# Interface replacements in a nanobody against a nuclear transport factor 2 family protein

The target was a nuclear transport factor 2 family protein from Pseudorhodoplanes sp.

Target sequence: MAEPVSRADVQAFYEALASRDPVRLAHCLADDVEWLMSGPVEIFSFCGYRRGKAAVVDYMARLVPSMFAVKRFEPEEIVIDGDKAAIINNIASVQKDTGRILTYQTAIFVVFSGGKVISLKGVADTFGMAEQLVGHLIDPYFCATVAAPKDVVTL

Starting nanobody sequence: QVQLQESGGGLEQAGDSLRLSCAASGLPSSIYAAGWFRQAPGKEREFVAYINVSGSKIYYTNSVKGRFTISRDNAKNTVYLQMNSLKPEDTAVYYCARIFFPLNVHDPDEYDYWGQGTQVTVSS

Structure prediction before any mutation:
């Protein structure tokens, strides 16, 4: 019988994330946790699928902080139903290499079991994030012009 | 352990200004919104002001609008209440508080952490 997730469970998970402490974060995760952040993995190595507590801890407590100094991670909307929480987050961070400020929203769907996260699935405004990371607008005709076979036709 | 400590209270005359500060330790400022409440003798604790993490949402009780300003400095994990044009009706113990679930931000029962309070007294 799955117990409902409590406000306290969601809060503890967010405090663990904000701490960047790998031990605290590990305590909030199931051993077989599944973690998916949708996005272009070829552009953003922090997107994609990770399975298992160690992989998620390495990602969230080492990899992400090595690239970004998170300044705000505000849960704007939270809906709890049964063993699930759906959350919209407002995020501000500083890219460490460039000093650029990155502001964006994520929507995450989190499943808990016994007070531990067993699944997280998230989406973000990855196009807006990509423009902010590179520091300029991306040409809206990118797909049409980049797909042109310049390498093939240039002799 | 989380600690919230108010400072800056005191005795003022009507029309004066006063700035309250609330420093937090043991609390990640990146995920907690903040509020100020006050309690006059014989009355219930009442909502004064609220500010979310980014500062993009700010609410005041009607009796302080235009006179009080809430602000925050996340690098110092500190929340402020600038109180201008003080009135004798503002006399109360002022409490800072932090909240994670921003559903009913006017309801003191929704707040997770509280300071010990600082007395503000306004004489006519």
């Amino acid at each position: 019988m799955a117990e409902p997730v409590s406000r306290a469970d969601v809060q503890a998970f967010y405090e663990a994330l904000a701490s960047r402490d790998p031990v605290r974060l590990a305590h909030c995760l199931a051993d077989d946790v599944e973690w998916l952040m949708s996005g272009p993995v070829e552009i953003f190595s922090f997107c994609g699928y990770r399975r298992g507590k160690a992989a998620v801890v390495d990602y969230m407590a080492r990899l992400v902080p090595s690239m970004f100094a998170v300044k705000r991670f505000e849960p704007e909307e939270i809906v709890i139903d049964g063993d699930k929480a759906a959350i919209i987050n407002n995020i501000a961070s500083v890219q460490k290499d460039t000093g650029r400020i990155l502001t964006y929203q994520t929507a995450i769907f989190v499943v808990f079991s016994g007070g531990k996260v067993i699944s997280l699935k998230g989406v973000a405004d990855t196009f807006g994030m990509a423009e902010q990371l590179v520091g300029h607008l991306i040409d809206p005709y990118f797909c049409a012009t980049v797909a042109a076979p310049k390498d093939v036709v240039t002799l | 352990q989380v600690q919230l400590q108010e400072s800056g209270g005191g005795l003022e005359q009507a029309g004066d200004s006063l700035r309250l500060s609330c420093a937090a330790s043991g609390l990640p400022s990146s995920i907690y919104a903040a509020g100020w409440f006050r309690q006059a003798p014989g009355k219930e604790r009442e909502f004064v002001a609220y500010i979310n993490v980014s500062g993009s949402k700010i609410y005041y009780t009607n009796s302080v609008k235009g006179r009080f300003t809430i602000s925050r400095d996340n690098a110092k994990n500190t929340v402020y209440l600038q109180m201008n044009s003080l009135k004798p009706e503002d006399t109360a113990v002022y409490y800072c508080a932090r909240i994670f679930f921003p559903l009913n931000v006017h309801d003191p029962d929704e707040y997770d952490y509280w300071g010990q309070g600082t007395q503000v007294t306004v004489s006519s």

All structures and binding outcomes described here were computed, and none was measured.

## V to L at position 53, F to T at position 100

Once L53 and T100 were in place (numbering is sequential along each chain), the binder was predicted to grip far more loosely than the starting design, the first reference. V53 had rested on target R72 and E74, and F100 on target V10, Q11, Y14, P75 and I78. The mutant had no reliable pose. A small, polar threonine probably covered that largely nonpolar patch poorly, though the leucine may have contributed.

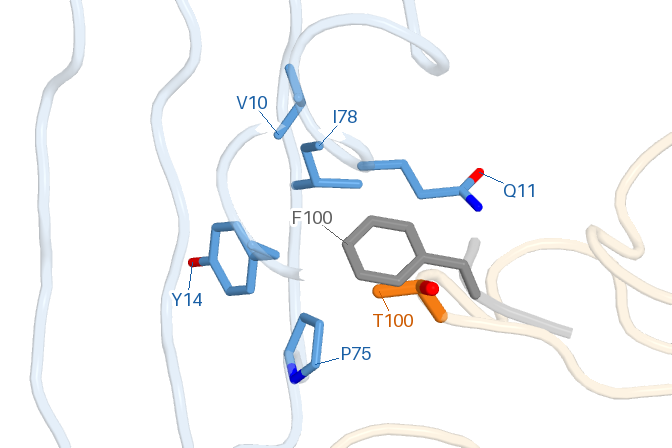
F to T at position 100, with the old side chain gray, the new one orange, and target V10, Q11, Y14, P75 and I78 blue. In every panel, a dashed line is a polar contact in that particular model; the text goes by what most predictions agree on, which may be fewer bonds.

## V to T at position 53, F to I at position 101

Benchmarked against the reference, the mutant with T53 and I101 ranked far lower for predicted binding. F101 had lain against target R7, V10, I78 and I80. Isoleucine kept the hydrophobicity but lacked the broad ring, so shape may have mattered. With no dependable complex, its effect could not be separated from that of the more polar T53.

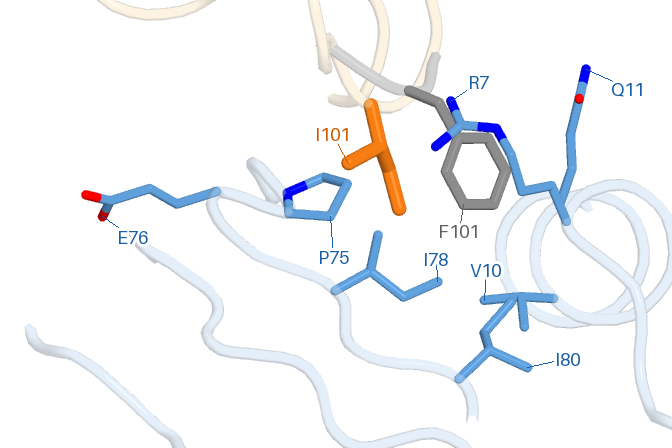
F to I at position 101, near target R7, V10, I78 and I80.

## S to K at position 30, V to H at position 53

The modelled interaction suffered badly with K30 and H53, and the binder could not be placed with confidence. S30 and V53 had both touched target R72, and S30 had made a main-chain hydrogen bond with target F73. A lysine beside that arginine may have introduced charge repulsion.

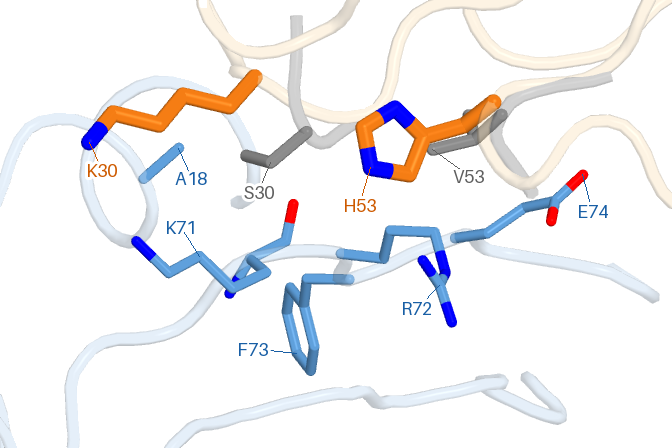
S to K at position 30 and V to H at position 53, laid onto the earlier pose beside target R72, F73 and E74.

## P to Y at position 28, E to R at position 110

Applied to the reference, Y28 and R110 strongly disfavored predicted binding. P28 had sat against target A18, and E110 had formed a salt bridge with target R7. No convincing pose remained. The charge reversal plausibly turned attraction into repulsion, while losing the proline may have loosened CDR1.

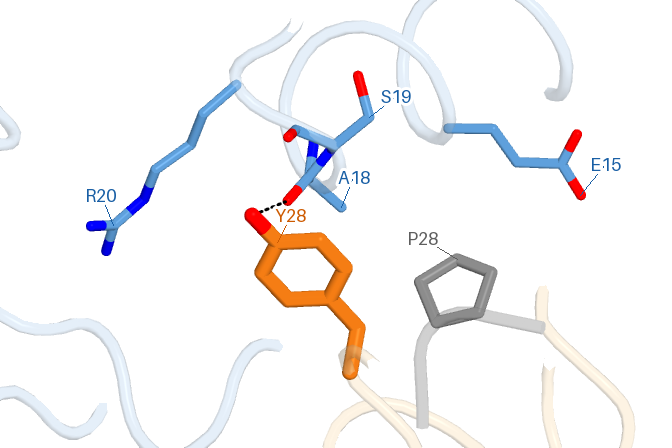
P to Y at position 28, near target E15, A18, S19 and R20.

## F to Y at position 101, L to W at position 103

What Y101 and W103 produced was tighter predicted binding. L103 had only grazed target R7, whereas the tryptophan lay against target R7, I78 and I80, much of the surface F101 had covered. Y101 now contacted target E77 and I78 and hydrogen-bonded to the I78 backbone. Binder D112 gained a hydrogen bond to target Q11, while binder I31 lost contact with target Y14.

The two CDR3 rings seemed to share the work, one covering nonpolar surface and the other adding a polar anchor. Both were carried forward in the new reference.

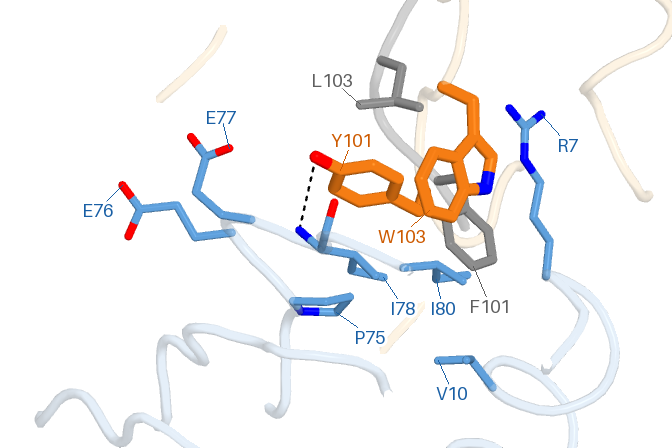
F to Y at position 101 and L to W at position 103, with target R7, E77, I78 and I80.

## S to Y at position 54, Y to W at position 101

With Y54 and W101 installed, the binder was expected to hold the target much more loosely than the reference did. Y54 kept the serine's contact with target R72 but lost its backbone hydrogen bond to target E74. W101 lay against target R7, V10 and I78, trading the hydrogen bond to I78 for one to Q11. Binder W103 lost target I80, suggesting that the two tryptophans competed for one surface.

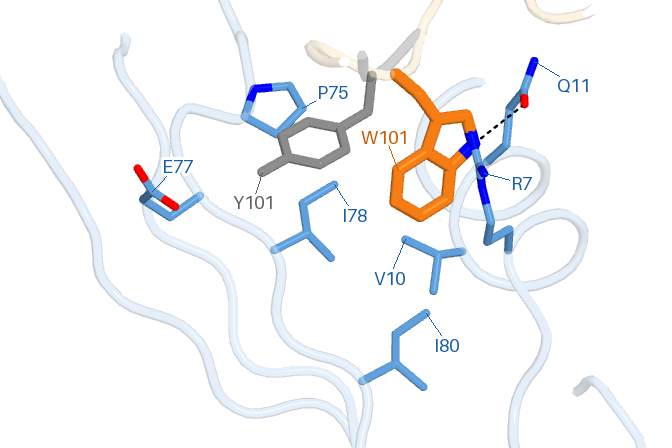
Y to W at position 101, among target R7, V10, Q11 and I78.

## F to Y at position 100, Y to W at position 101

Set against the reference, the mutant with Y100 and W101 ranked far lower for computed binding and gave no trustworthy pose. F100 had covered target Q11, Y14, P75 and I78, with Y101 bonded to the target backbone alongside. Enlarging both neighbors may have crowded this arrangement while removing that anchor.

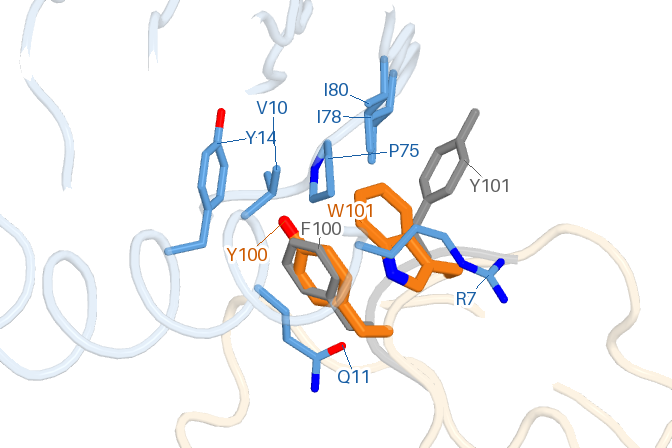
F to Y at position 100 and Y to W at position 101, with target Q11, Y14, P75 and I78.

## Y to V at position 32, E to R at position 110

The predicted interaction suffered heavily with V32 and R110, leaving the binder's placement uncertain. Valine had no hydroxyl to reproduce the hydrogen bonds from Y32 to target Q11 and E15, and arginine could not form a salt bridge with target R7. Either loss could have been responsible.

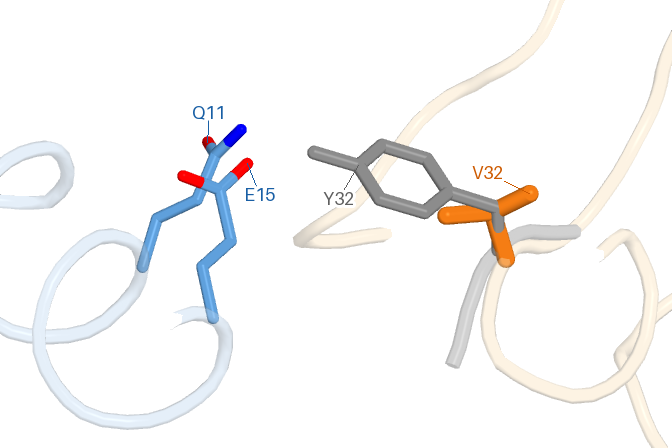
Y to V at position 32, laid onto the earlier pose beside target Q11 and E15.

## Y to L at position 32, Y to M at position 101

Introduced into the reference, L32 and M101 sharply disfavored modelled binding. The tyrosines had supplied hydrogen bonds, Y32 to target Q11 and E15, and Y101 to the backbone of target I78. No reliable complex emerged, perhaps because the new side chains offered neither rings nor hydroxyls.

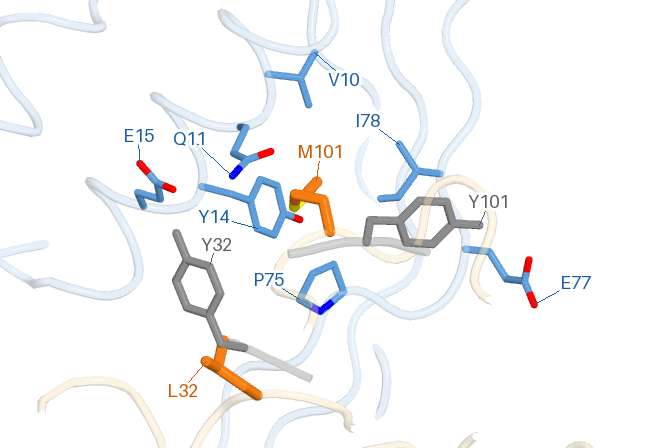
Y to L at position 32 and Y to M at position 101, with target Q11, E15, E77 and I78.

## S to G at position 30, V to F at position 53

What G30 and F53 produced was essentially unaltered predicted binding, and the reference was retained. Glycine preserved the main-chain hydrogen bond with target F73. Like valine, phenylalanine lay on target R72 and E74 and kept the backbone bond to E74. Binder S54 exchanged packing against target R72 for a hydrogen bond. The tolerance probably reflected how much these positions relied on main-chain contacts.

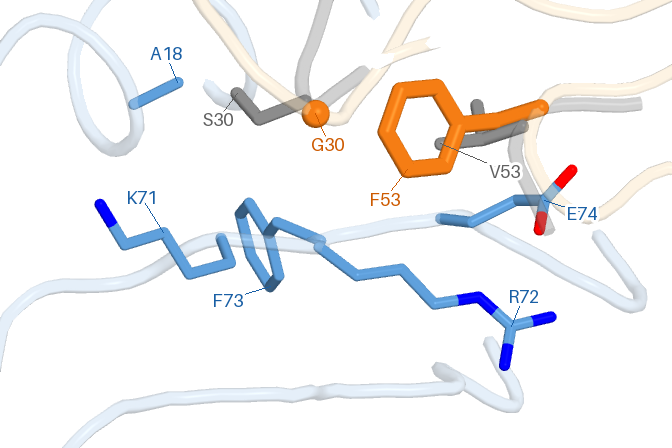
S to G at position 30 and V to F at position 53, beside target R72, F73 and E74.

## A to G at position 33, F to R at position 100

Once G33 and R100 were introduced, the binder was predicted to grip more tightly than the reference. Local contacts did not explain this: position 33 had no persistent target contact before or after, and R100 only brushed target Y14, F73 and P75, whereas F100 had been well seated.

The binder had, however, shifted. In CDR1, S30 lost its bond to target F73, and I31 left target E15 and A18. In CDR2, S54 and S56 gained hydrogen bonds to target N90 and E76 respectively, and K57 settled against E76. Y101 moved onto target Q11, Y14, E15 and P75. Removing the phenylalanine, perhaps helped by glycine's flexibility, may have allowed this better overall fit. The mutant became the reference.

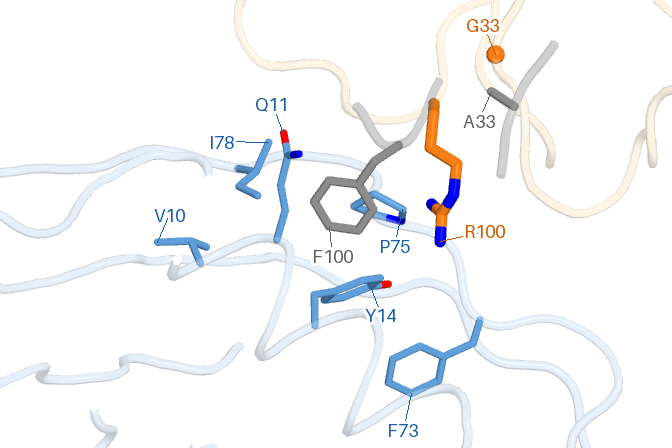
A to G at position 33 and F to R at position 100, with target Y14, F73, P75 and I78.

## R to F at position 100, W to L at position 103

Benchmarked against this new reference, the mutant restoring F100 and L103 ranked far lower for predicted binding. F100 reclaimed its old patch and the pose shifted again, recovering CDR1 contacts but losing the new CDR2 ones. W103 had spanned target R7, V10, Q11, I78, V79 and I80 and hydrogen-bonded to Q11, while leucine scarcely reached R7. Both the shift and the lost coverage probably contributed.

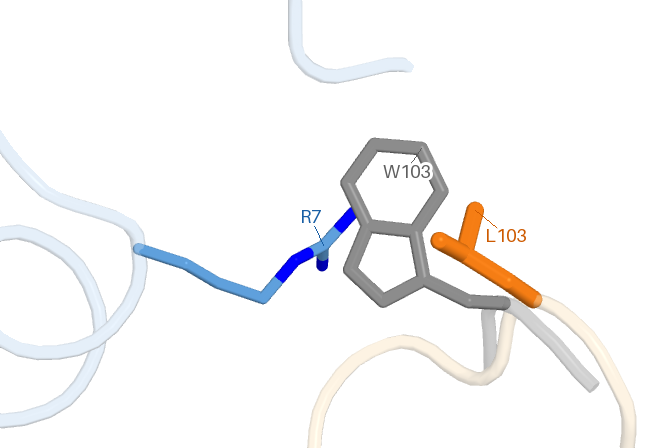
W to L at position 103 beside target R7, with the old binder laid onto the new pose.

## S to L at position 56, R to Y at position 100

The computed interaction suffered greatly with L56 and Y100. Leucine lost the serine's hydrogen bond to target E76, and tyrosine settled onto target Q11, Y14, P75 and I78. The binder shifted, regaining the bond from S30 to target F73, while S54 left target N90 and K57 left target E76 and E77. Again, a ring at position 100 appeared to draw the binder toward its earlier pose at the expense of CDR2.

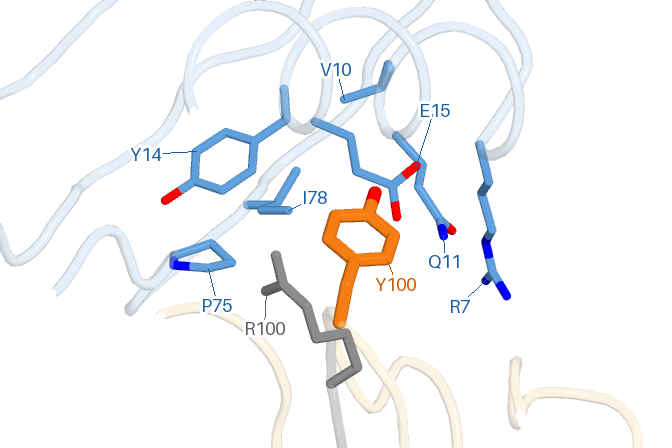
R to Y at position 100, with target Q11, Y14, P75 and I78.

## S to R at position 30, I to V at position 31

Applied to the reference, R30 and V31 strongly disfavored predicted binding, and no dependable pose was found. S30 had only skimmed target K71, R72 and E74, and I31 target F73, so lost contacts hardly explained the drop. Repulsion between the new arginine and target K71 and R72 was one possibility, consistent with the earlier lysine mutant.

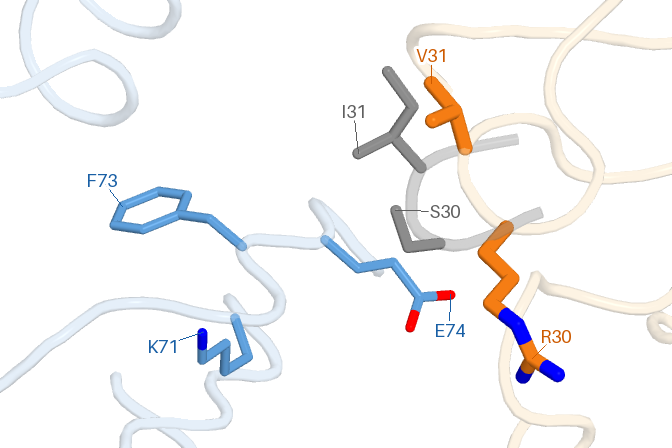
S to R at position 30 and I to V at position 31, near target K71, F73 and E74.

## Y to P at position 101, W to T at position 103

What P101 and T103 produced was far weaker modelled binding, without a credible pose. Y101 had lain along the target helix and hydrogen-bonded to its E15, while W103 had bridged that helix and the target strand carrying I78 to I80. The smaller residues presumably filled neither site, and proline may also have distorted CDR3.

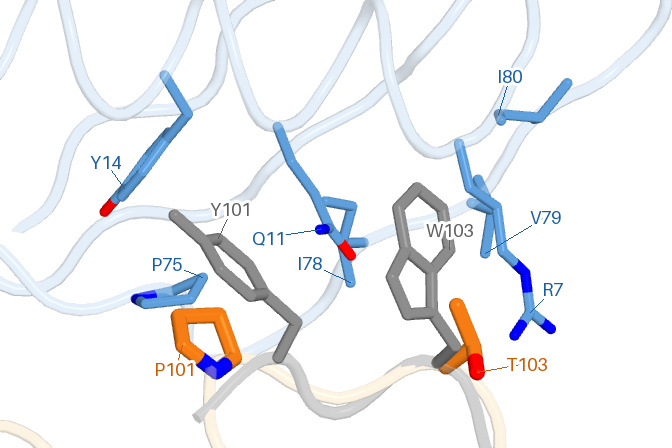
Y to P at position 101 and W to T at position 103, laid onto the earlier pose with target R7, Q11, Y14 and I78.

## S to T at position 30, Y to W at position 101

With T30 and W101 in place, the binder was expected to hold the target more tightly than the reference did. T30 made no lasting target contact. W101 kept the tyrosine's packing against target Q11, Y14, E15 and P75 but lost the hydrogen bond to E15, and binder N52 gained packing against target E74.

Tryptophan here had accompanied large losses in the earlier pose. Now it faced a different surface, where its broader ring may have fitted without crowding W103, although T30 could also have helped. Both replacements entered the reference.

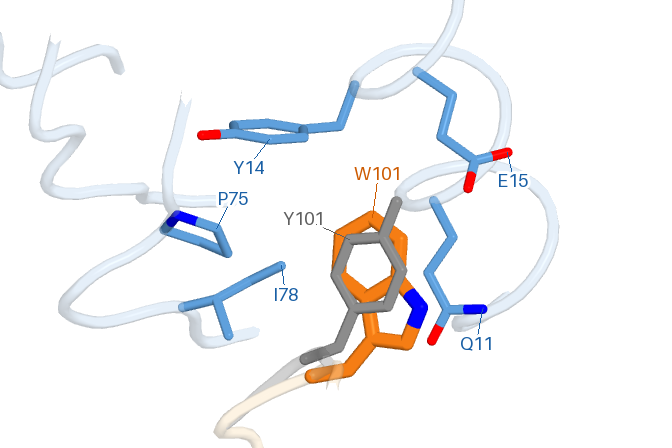
Y to W at position 101, with target Q11, Y14, E15 and P75.

## W to L at position 101, N to G at position 104

Compared with the reference, the mutant with L101 and G104 ranked far lower for predicted binding. Leucine still touched target Q11, Y14 and P75 but no longer E15. Binder W103 lost its packing and hydrogen bond with target Q11, and binder Y59 its bond to target E77. Neither residue at position 104 engaged the target steadily. The smaller side chain, a more flexible loop, or both may have unsettled the wider interface.

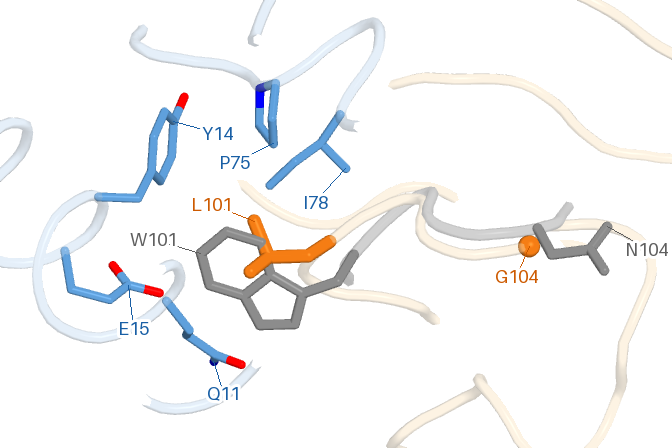
W to L at position 101 and N to G at position 104, with target Q11, Y14, E15 and P75.

## The final design and what the predictions favored

The best design carried S to T at position 30, A to G at position 33, F to R at position 100, F to W at position 101 and L to W at position 103. It was predicted to bind far better than the start, with a confidently modelled interface.

Final sequence: QVQLQESGGGLEQAGDSLRLSCAASGLPSTIYGAGWFRQAPGKEREFVAYINVSGSKIYYTNSVKGRFTISRDNAKNTVYLQMNSLKPEDTAVYYCARIRWPWNVHDPDEYDYWGQGTQVTVSS

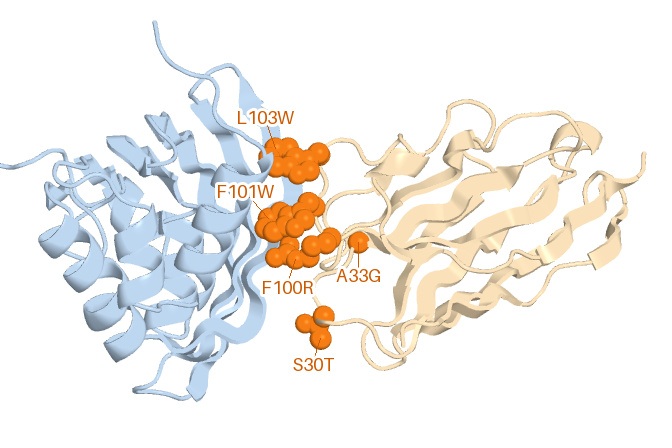
The whole final complex, with the target pale blue, the binder pale orange and the side chains that differ from the start as orange spheres.

Because replacements came in pairs, preferences at single positions remained inferences. The predictions favored large aromatic side chains at binder positions 101 and 103, covering the surface between the target's helix and strand. W101 lay on target Q11, Y14, E15 and P75, and W103 on target R7, V10, Q11 and I78 to I80. Between them, P102 rested on target P75 and I78. Arginine at position 100, introduced with glycine at 33, accompanied the pose that allowed this.

Along the target's acidic strand, the favored partners were mostly polar. Binder N52 and the V53 backbone bonded to target E74, the small S54 and S56 to target N90, and S56 also to target E76. Binder K57 and Y59 met target E77 with a salt bridge and a hydrogen bond. On the helix side, the acidic binder E110 paired with target R7.

The predictions went against mutants with nonaromatic residues at binder position 101, smaller residues in place of W103, leucine at 56, or positive charge at 30 or 110. Once the pose had shifted, they also disfavored those returning a ring to position 100, however well it packed locally.